# Tracing side-chain replacements in an antibody Fv against an HPF/RaiA protein

The target is an HPF/RaiA family ribosome-associated protein from Geothrix.

Target sequence: MRIEVRSSGFTTSEALRAHLERRLGSAIARRADGILRLVVRMRDENGPRGGLDKRCRIEFELRGGPRQVVEAVAGDFYAAVDAASRRLGRAVDRALDRPLG

Starting Fv, numbered sequentially along each chain: VH: EVQLQESGPSLVKPSQTLSLTCSVTGDSIRSNLWSWIRKFPGNKLEYMGYIFLSDTTYYHPSLKSRISITRDTSKNQYYLQLNSVTTEDTATYYCARGQIQYWGQGTSVTVSS VL: DIVLTQSPATLSVTPGDSVSLSCRASQSFQRGFHWYQQKSHESPRLLIKYVSELDSGIPSRFSGSGSGTDFTLSINSVETEDFGMYFCQQTVSPPTTFGGGTKLEIK

Computed backbone of the complex, before any changes:
């Protein structure tokens, strides 16, 4: 499995990168063999009211399946990563647990 | 090509700690899931655990109090430590990339007085 | 834990016979089921992944089928190199677990 992390509008800190990898690990490790690639895009959108201006978008490619996307927006990148990672875990479980056919 | 090579002692005394090294070439251990699996006499396989991103680990519940899996990304190596071994820990130990692919050669470990 | 029960424990056959190996799961699932071959003094070799997908380089005489709790590895016309141990594995629910194995031996 390949993992790419890209940021826009800020420079990703090592602490944020480590947090992202921890949350990804918790969410998908048991399914890692079924995932070919992850692309994580984090964007500071500078919302005019603040609050919900940090976006985490996770694009994932499953073995034998189409590419899919999950995302979340929050007031900080740690919260956005947490929410997107939970959504990723659920989406991967649904896709890999479907009947063969 | 990805290659995994186990190394460590072939004989360990009861109550001691078993320490094994997996040396990986052809891939970075930072970007994948890296496992330890053992095969007992009598051909029973047990998945022991893994290390993943940011040192996130999983341990088999029966081993959780005794097992540690760590890594050194600068050496591209990961390690098994199993504390307080007994003769029931006698097995062939495999390192592996993922849960279903690329197994190492295996190293035989005997726990005996 | 999902328990995988393989049967029979030993299967004695003559080269050229066609055989089926059974693996039964304690809980129902559809994917994340795999078959391995292990010959004496070798590492396990992945044969079939995701119930029915042959791994690269595996001869077409091997096939997998099943769903729910019952899974089967079939070998059409056993060859002398096919003798050894066969294990099933599930990767659906942690911890990943293996069956107890079936020994395929010459009659």
């Amino acid at each position: 499995m390949r993992i790419e992390v890209r940021s826009s509008g800020f420079t990703t800190s090592e602490a944020l990168r480590a947090h992202l990898e921890r949350r990804l690990g918790s969410a998908i490790a048991r399914r890692a063999d079924g995932i070919l690639r992850l692309v994580v895009r984090m964007r500071d959108e500078n919302g005019p009211r603040g609050g919900l201006d940090k976006r985490c978008r996770i694009e994932f490619e499953l073995r034998g399946g189409p590419r899919q996307v999950v995302e979340a927006v929050a007031g900080d990148f740690y919260a956005a990563v947490d929410a997107a990672s939970r959504r990723l875990g659920r989406a991967v479980d649904r896709a890999l647990d479907r009947p063969l056919g | 090509e990805v290659q995994l090579q186990e190394s460590g002692p072939s004989l360990v005394k009861p109550s001691q700690t078993l320490s094994l090294t997996c040396s990986v070439t052809g891939d970075s251990i930072r970007s994948n899931l890296w496992s330890w699996i053992r095969k007992f006499p009598g051909n029973k396989l047990e998945y022991m655990g893994y290390i993943f991103l940011s040192d996130t680990t999983y341990y088999h519940p029966s081993l959780k109090s005794r097992i540690s899996i760590t890594r050194d990304t600068s050496k591209n190596q990961y390690y098994l430590q199993l504390n307080s071994v007994t003769t029931e820990d006698t097995a062939t130990y495999y390192c592996a990339r993922g849960q279903i692919q690329y197994w190492g050669q295996g190293t035989s470990v005997t726990v005996s007085s | 834990d999902i328990v995988l029960t393989q049967s029979p424990a030993t299967l004695s056959v003559t080269p050229g016979d066609s055989v089926s190996l059974s693996c039964r799961a304690s809980q129902s699932f559809q994917r994340g089921f795999h078959w391995y071959q292990q010959k004496s003094h070798e590492s396990p070799r992945l044969l079939i992944k995701y119930v029915s997908e042959l791994d690269s380089g595996i001869p077409s005489r091997f096939s997998g089928s099943g769903s729910g709790t019952d899974f089967t590895l079939s070998i059409n016309s056993v060859e002398t190199e096919d003798f050894g141990m066969y294990f099933c594995q599930q990767t659906v629910s942690p911890p990943t677990t293996f069956g107890g194995g079936t020994k395929l031996e010459i009659k």

Every structure and binding effect described here is a computed prediction, and none has been measured.

## Step 1

Heavy R30M/L53F removes a positive charge from CDR-H1 and puts an aromatic ring in CDR-H2. The starting design, our current lead, has no reliable placement on the target, so we cannot say what its residues touch. The pair is predicted to be deleterious. The variant has no dependable pose either, which leaves the reason open.

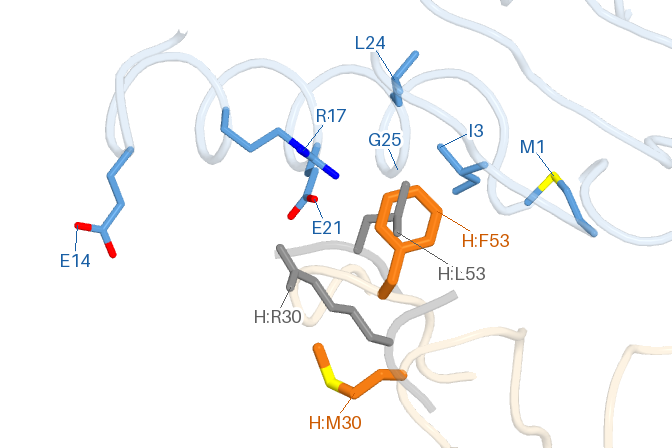
Heavy R30M/L53F is shown with old side chains in gray, new ones in orange, and target residues, including Ile3, Arg17 and Glu21, in blue. The close-ups each come from a single predicted structure, whose polar contacts are dashed; a bond that most other predictions lack is treated as absent in the text.

## Step 2

Heavy S31V/F52W/L53K/S54Y replaces two serines with larger residues, enlarges a CDR-H2 ring and puts a charge beside it. This set scores below the current lead. The added bulk does not settle the Fv on the target, and no single replacement can be blamed.

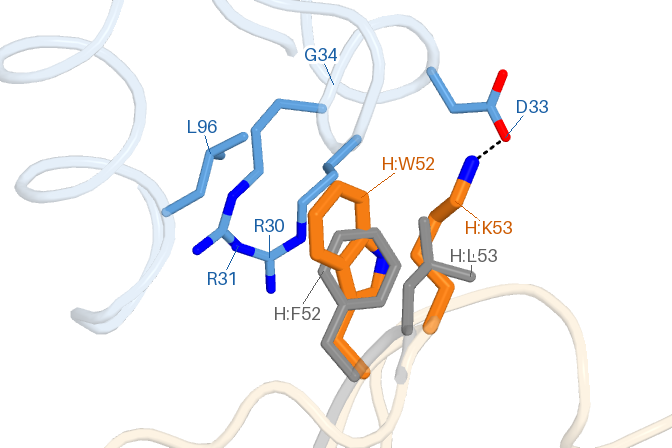
Heavy F52W/L53K appears near target Arg30, Arg31 and Asp33, with the old binder laid onto the new pose.

## Step 3

Heavy N32D/Q99E turns amides in CDR-H1 and CDR-H3 into acids, while light Y50F/P94L removes a hydroxyl from CDR-L2 and a proline from CDR-L3. The calculation disfavors the combination. With the placement still uncertain, there are no trustworthy contacts to explain why.

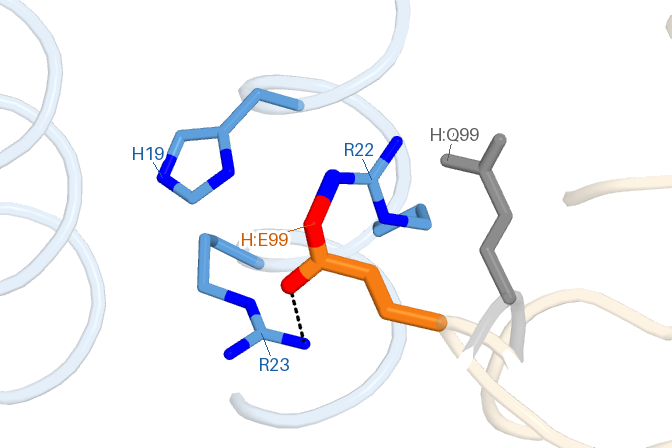
Heavy Q99E is drawn with target His19, Arg22 and Arg23, the old binder superposed on the new pose.

## Step 4

Heavy L53P exchanges the CDR-H2 leucine alone for proline. It is predicted to be deleterious. Proline restricts the backbone and offers less hydrophobic reach, and either could matter, although the model is too uncertain to tell.

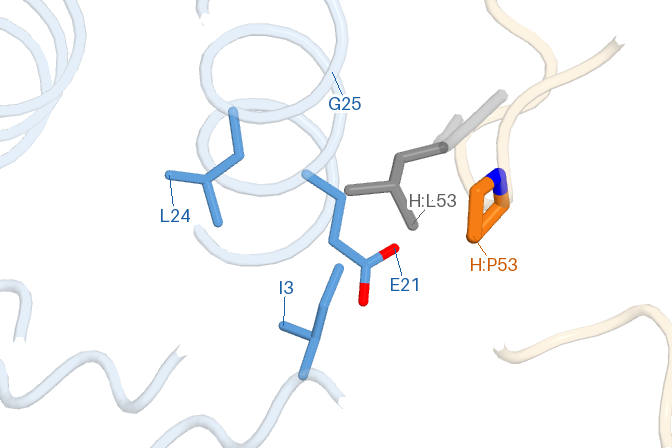
Heavy L53P is shown beside target Ile3, Glu21, Leu24 and Gly25.

## Step 5

Light V92F swaps a small branched side chain in CDR-L3 for an aromatic one. The variant scores below the current lead. No convincing pose emerges, so we can infer only that extra hydrophobic bulk here is unhelpful in this background.

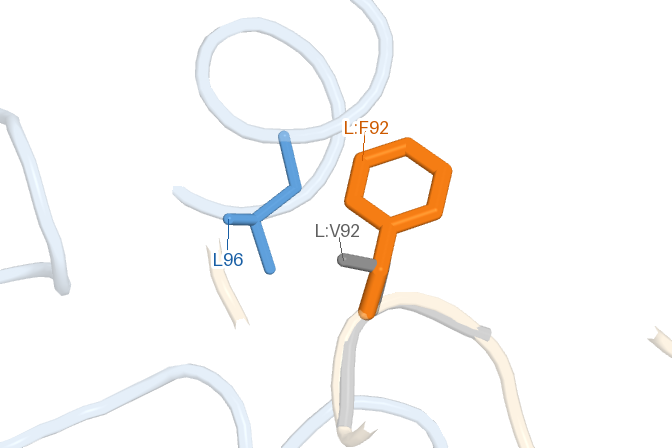
Light V92F appears with target Leu96, the old binder laid onto the new pose.

## Step 6

Heavy F52A strips a ring from CDR-H2, and light V92D puts an acid in CDR-L3. Together they are disfavored by the calculation. The complex remains poorly defined, and the effects of the lost ring and the new charge cannot be separated.

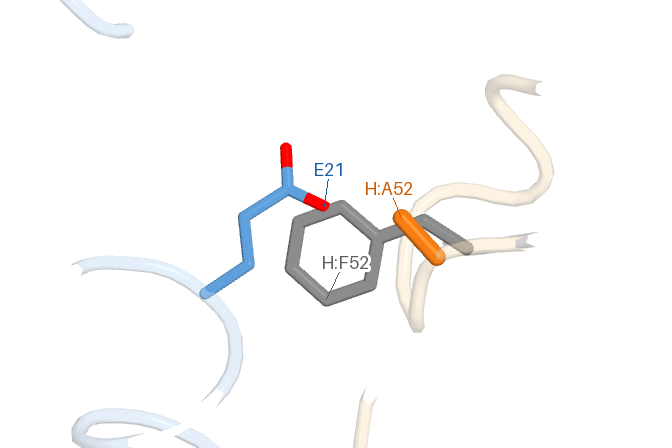
Heavy F52A is drawn near target Glu21, with the old binder superposed on the new pose.

## Step 7

Light Q30V trades a polar CDR-L1 side chain for a shorter, nonpolar one. The replacement is predicted to be neutral, and the current lead keeps its glutamine. Since neither version docks reliably, this says little about what the position would prefer in a formed interface.

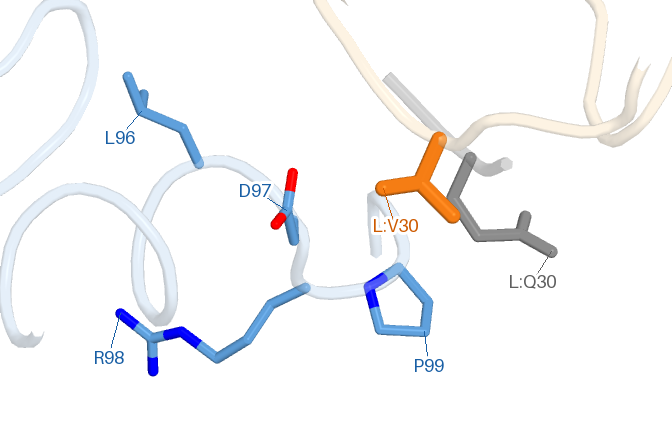
Light Q30V is shown with target Leu96, Asp97, Arg98 and Pro99.

## Step 8

Heavy S31E/I100K adds charges to CDR-H1 and CDR-H3, while light R31I/Y50Q takes a charge from CDR-L1 and a ring from CDR-L2. The result scores below the current lead. Its pose is too doubtful to support a structural explanation.

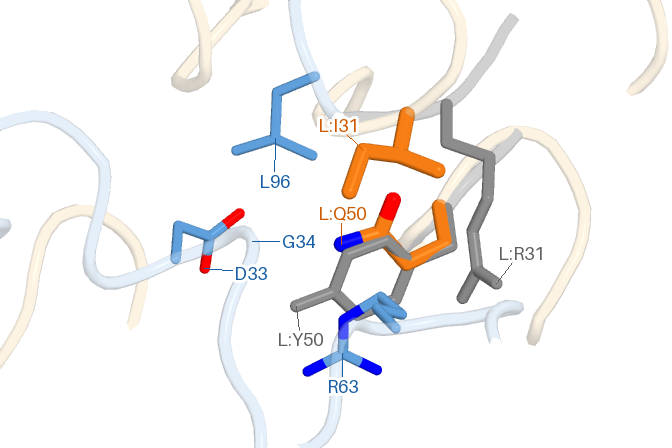
Light R31I/Y50Q appears with target Asp33, Gly34, Arg63 and Leu96, the old binder laid onto the new pose.

## Step 9

Heavy N32M/Y50L replaces hydrogen-bonding side chains in CDR-H1 and CDR-H2 with nonpolar ones. The predicted effect is deleterious. Losing the polar groups may be the cost, but there is no settled interface in which to check that.

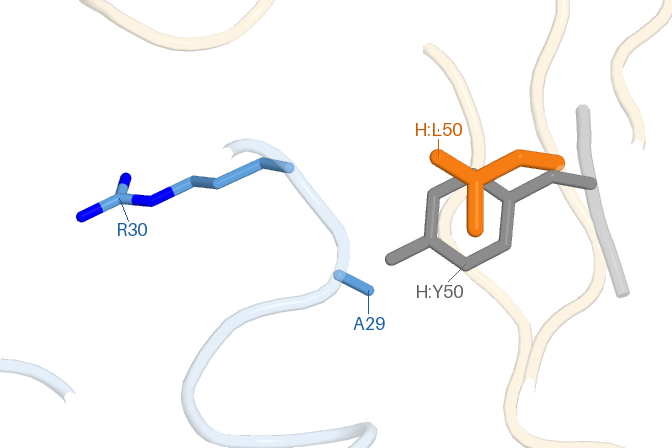
Heavy Y50L is drawn beside target Ala29 and Arg30.

## Step 10

Heavy L53N/S54G/G98R makes CDR-H2 less hydrophobic and more flexible and adds an arginine to CDR-H3, while light P94T removes a CDR-L3 proline. The calculation disfavors this set. The binding mode stays unresolved, and the starting sequence remains the current lead.

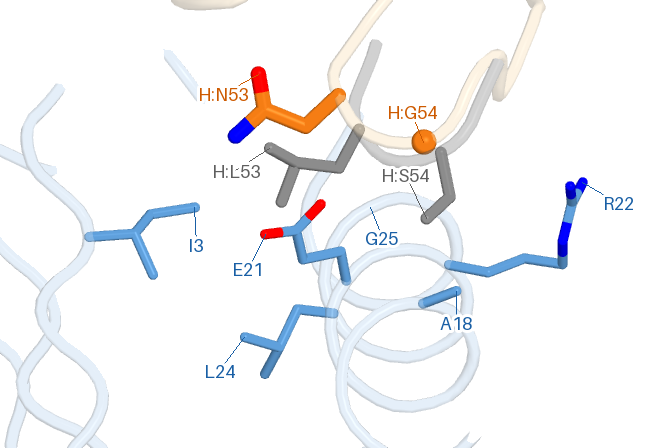
Heavy L53N/S54G is shown near target Ile3, Glu21, Arg22 and Leu24.

## Step 11

Light G32H/V92D puts an imidazole where CDR-L1 has no side chain and an acid in place of the CDR-L3 valine. Neither old residue has contacts we can assign. The pair is predicted to be strongly beneficial, and it becomes the current lead.

The Fv now has a well-defined pose. Light His32 lies against target Arg31 and Leu96, hydrogen bonding to the Leu96 backbone and to Asp97. The backbone of light Asp92 hydrogen bonds to target Arg30 and Arg31. The histidine thus bridges two segments far apart in the target sequence, which plausibly helps fix the orientation. Credit still belongs to the pair: light G32H is not tested alone, and light V92D in step 6 comes with the loss of heavy Phe52, which could mask a benefit.

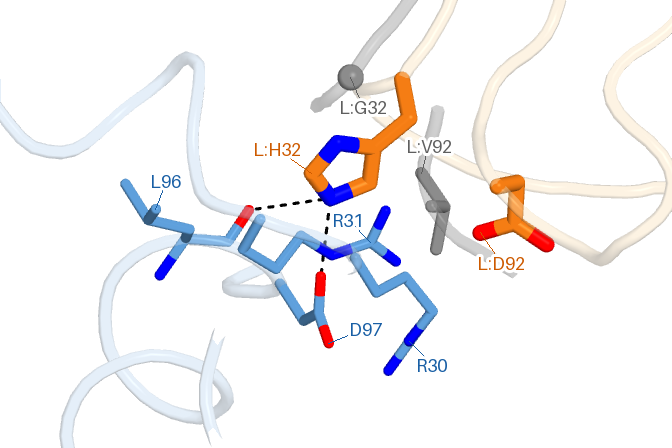
Light G32H/V92D is drawn with target Arg30, Arg31, Leu96 and Asp97.

## Step 12

This step combines heavy F52I/I100R with light R31Y/D92A. In the current lead, heavy Phe52 covers target Met1, Gly25, Ile28, Ala29 and Ala32, and heavy Ile100 meets target Asp33 through packing and a backbone hydrogen bond. Light Arg31 hydrogen bonds to the target backbone at Ala95, Leu96 and Arg98 and rests along Leu96, Arg98 and Leu100. Light Asp92 makes the backbone bonds just described.

The variant scores far below the current lead, and the defined pose is lost. Isoleucine probably cannot cover the helical surface as the ring does, and tyrosine cannot reproduce arginine's spread of hydrogen-bond donors. With several contact regions altered together, however, the damage cannot be apportioned.

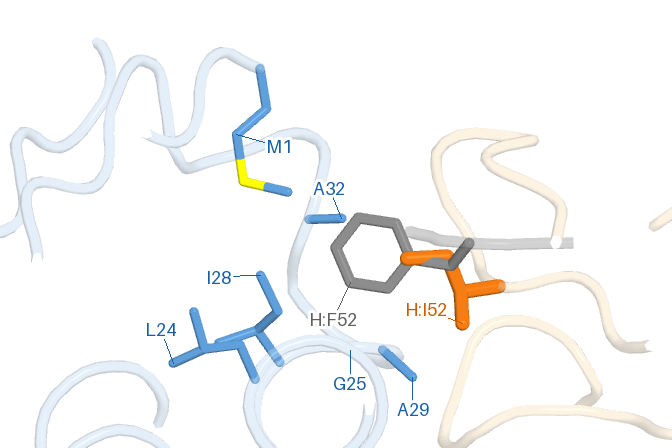
Heavy F52I is shown among target Met1, Gly25, Ile28, Ala29 and Ala32.

## Step 13

Heavy Q99R lengthens a CDR-H3 side chain and makes it positive. The glutamine's only steady contact is a hydrogen bond from its backbone to target Asp33. The calculation favors the replacement, and it is carried forward.

Heavy Arg99 keeps that bond, packs against target Asp33, forms a salt bridge with it, and hydrogen bonds to the backbone of target Ala29. Elsewhere, heavy Ser31 now meets target Ile3, and light Gln30 bonds to the backbone of target Leu100. This gain belongs to a single replacement, probably because a long, positive donor can serve both the acid and the nearby main chain.

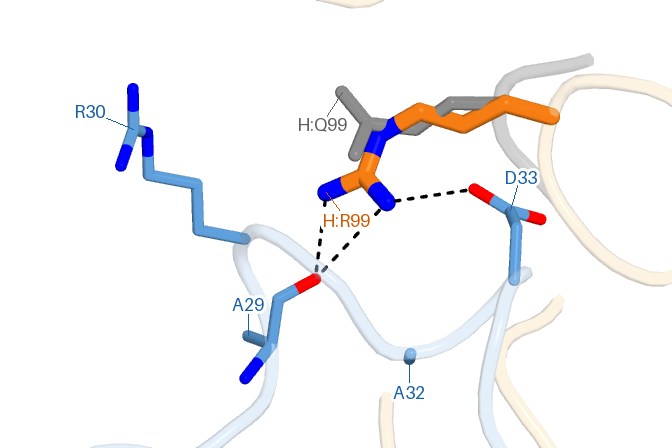
Heavy Q99R appears with target Ala29, Arg30, Ala32 and Asp33.

## Step 14

Heavy S31Y/S54G/T56V/Q101F alters all three heavy loops. Heavy Ser31 sits against target Ile3, heavy Ser54 against target Glu21, and heavy Thr56 against target Gly25, while heavy Gln101 has no consistent partner. The set scores above the current lead and takes its place.

Heavy Tyr31 retains the contact with target Ile3 and adds a hydrogen bond to target Arg17. Heavy Val56 spans target Gly25 and Ser26, and heavy Phe101 reaches target Asp33. Heavy Gly54 only grazes target Glu21 and Arg22. Some packing is lost, between heavy Asn32 and target Met1 and between heavy Arg99 and target Asp33. The new hydrogen bond and broader nonpolar coverage probably outweigh those losses, though no replacement is isolated.

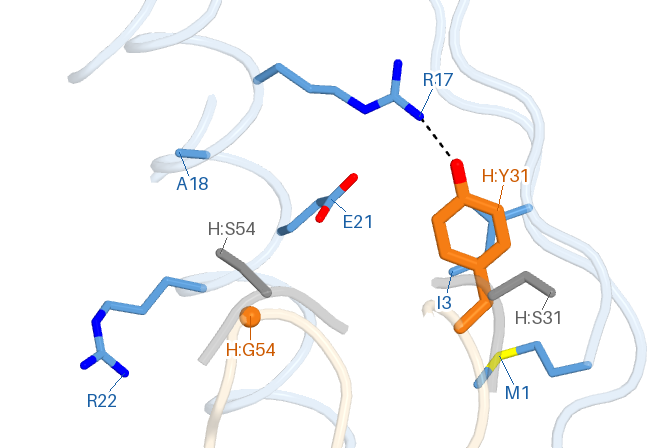
Heavy S31Y/S54G is drawn near target Ile3, Arg17, Glu21 and Arg22.

## Step 15

Heavy Y31D/D55G is paired with light Y50L/D92G. Heavy Tyr31 engages target Ile3 and Arg17, whereas heavy Asp55 only brushes target Arg22. Light Tyr50 lies against target Arg63, and light Asp92 at this point holds target Arg31 by both a backbone hydrogen bond and a salt bridge. The combination is predicted to be strongly deleterious.

Heavy Asp31 still touches target Ile3 but loses the bond to Arg17, despite its complementary charge. The other new residues make no lasting contacts, and the salt bridge from light Glu53 to target Arg63 also disappears. New hydrogen bonds from heavy Arg99 to the target Arg30 backbone and from the heavy Ile100 backbone to target Asp33 do not compensate. The likely cost is releasing several target arginines at once.

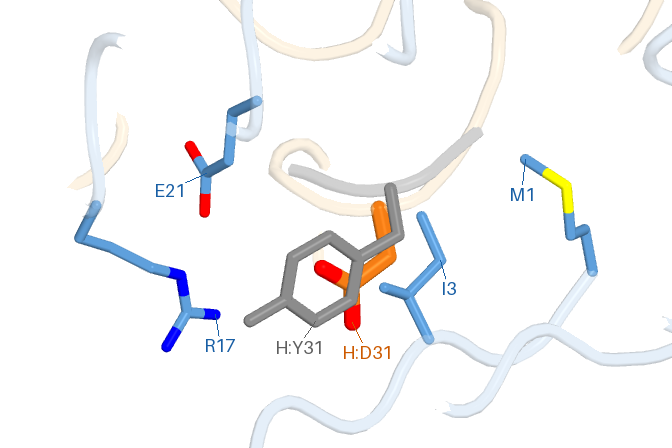
Heavy Y31D is shown with target Met1, Ile3, Arg17 and Glu21.

## Step 16

Heavy Y50K/L53D/R99K/F101W puts charges into CDR-H2 and makes more conservative exchanges in CDR-H3. Heavy Tyr50 rests on target Ala29, and heavy Leu53 fits among target Ile3, Glu21, Leu24 and Gly25. Heavy Arg99 hydrogen bonds to target Ala29 and Asp33, and heavy Phe101 lies against that same aspartate.

The calculation strongly disfavors the set and can no longer place the Fv reliably. Heavy Asp53 is a reasonable suspect, since it would put an acid into a largely nonpolar site beside target Glu21. The other replacements may contribute just as much.

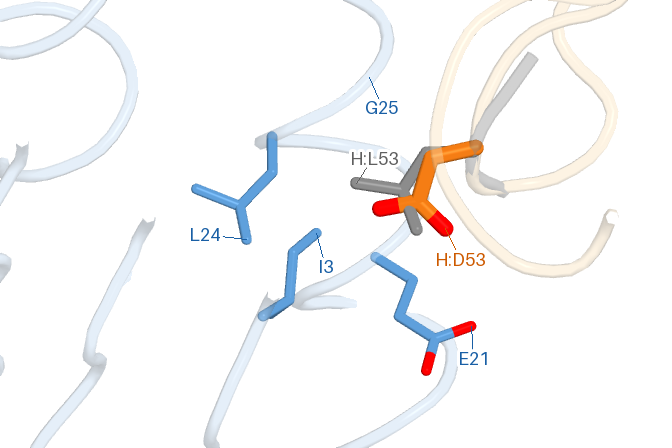
Heavy L53D appears with target Ile3, Glu21, Leu24 and Gly25, the variant laid onto the earlier design's pose.

## Step 17

Heavy Y31E/G54S replaces the tyrosine that contacts target Ile3 and Arg17, and restores serine where glycine skims target Glu21 and Arg22. The pair scores far below the current lead.

Heavy Glu31 makes only glancing contact with target Met1, Arg2 and Ile3. Heavy Ser54 packs against target Glu21 and hydrogen bonds to it, but heavy Val56 loses target Ser26. Heavy Arg99 gains contacts with target Arg30, as does light Arg31 with target Asp97, so added contacts are no guarantee of improvement. Losing the tyrosine is a plausible cause and agrees with step 15, although the serine may also shift CDR-H2 unfavorably.

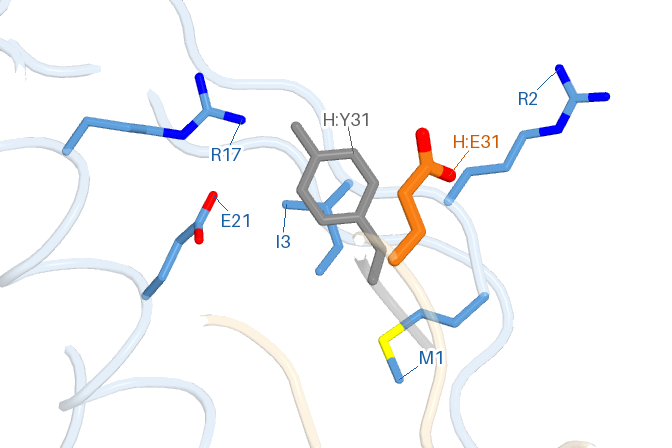
Heavy Y31E is drawn beside target Met1, Arg2, Ile3 and Arg17.

## The resulting design

The best design overall is the one from step 14, carrying light G32H/V92D and heavy S31Y/S54G/T56V/Q99R/Q101F. It scores far above the start, and its interface is predicted with confidence.

Final sequence: VH: EVQLQESGPSLVKPSQTLSLTCSVTGDSIRYNLWSWIRKFPGNKLEYMGYIFLGDVTYYHPSLKSRISITRDTSKNQYYLQLNSVTTEDTATYYCARGRIFYWGQGTSVTVSS VL: DIVLTQSPATLSVTPGDSVSLSCRASQSFQRHFHWYQQKSHESPRLLIKYVSELDSGIPSRFSGSGSGTDFTLSINSVETEDFGMYFCQQTDSPPTTFGGGTKLEIK

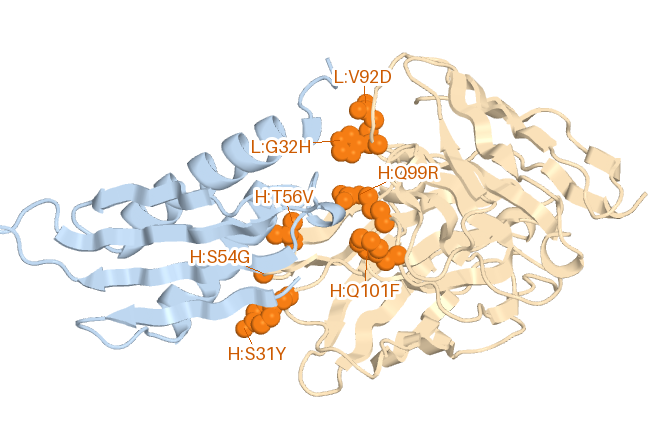
The whole final complex is shown with the target in pale blue, the binder in pale orange, and side chains that differ from the start as orange spheres.

## What this target wants from a binder

The predictions favor nonpolar coverage of the target's helical surface from Glu21 to Ala32, together with neighboring Met1 and Ile3. Heavy Phe52 and Leu53 supply most of it, flanked by heavy Leu33, Tyr50 and Val56. At one edge, the favored design has a tyrosine at heavy 31, able both to pack and to hydrogen bond to target Arg17, while heavy Arg30 pairs with target Glu21.

Near target Asp33, the calculation prefers arginine to glutamine at heavy 99, with heavy Ile100 and Phe101 packing alongside. The arginine's hydrogen bond to the target Ala29 backbone persists in the final model, whereas its salt bridge does not, so reach and hydrogen bonding may matter more than charge.

On the light chain, the predictions favor polar partners. Histidine at light 32 and aspartate at light 92 converge on target Arg31, and their joint arrival is what brings a defined pose. Light Gln30, Arg31 and His32 bond to the target backbone in the stretch from Leu96 to Leu100, while light Tyr50 and Glu53 engage target Arg63.

The predictions argue against acids at heavy 31, charged residues or proline at heavy 53, removing the ring at heavy 52, and giving up light Arg31, Tyr50 or Asp92. Apart from the proline, these warnings come from combined replacements, so they are less certain for any one position.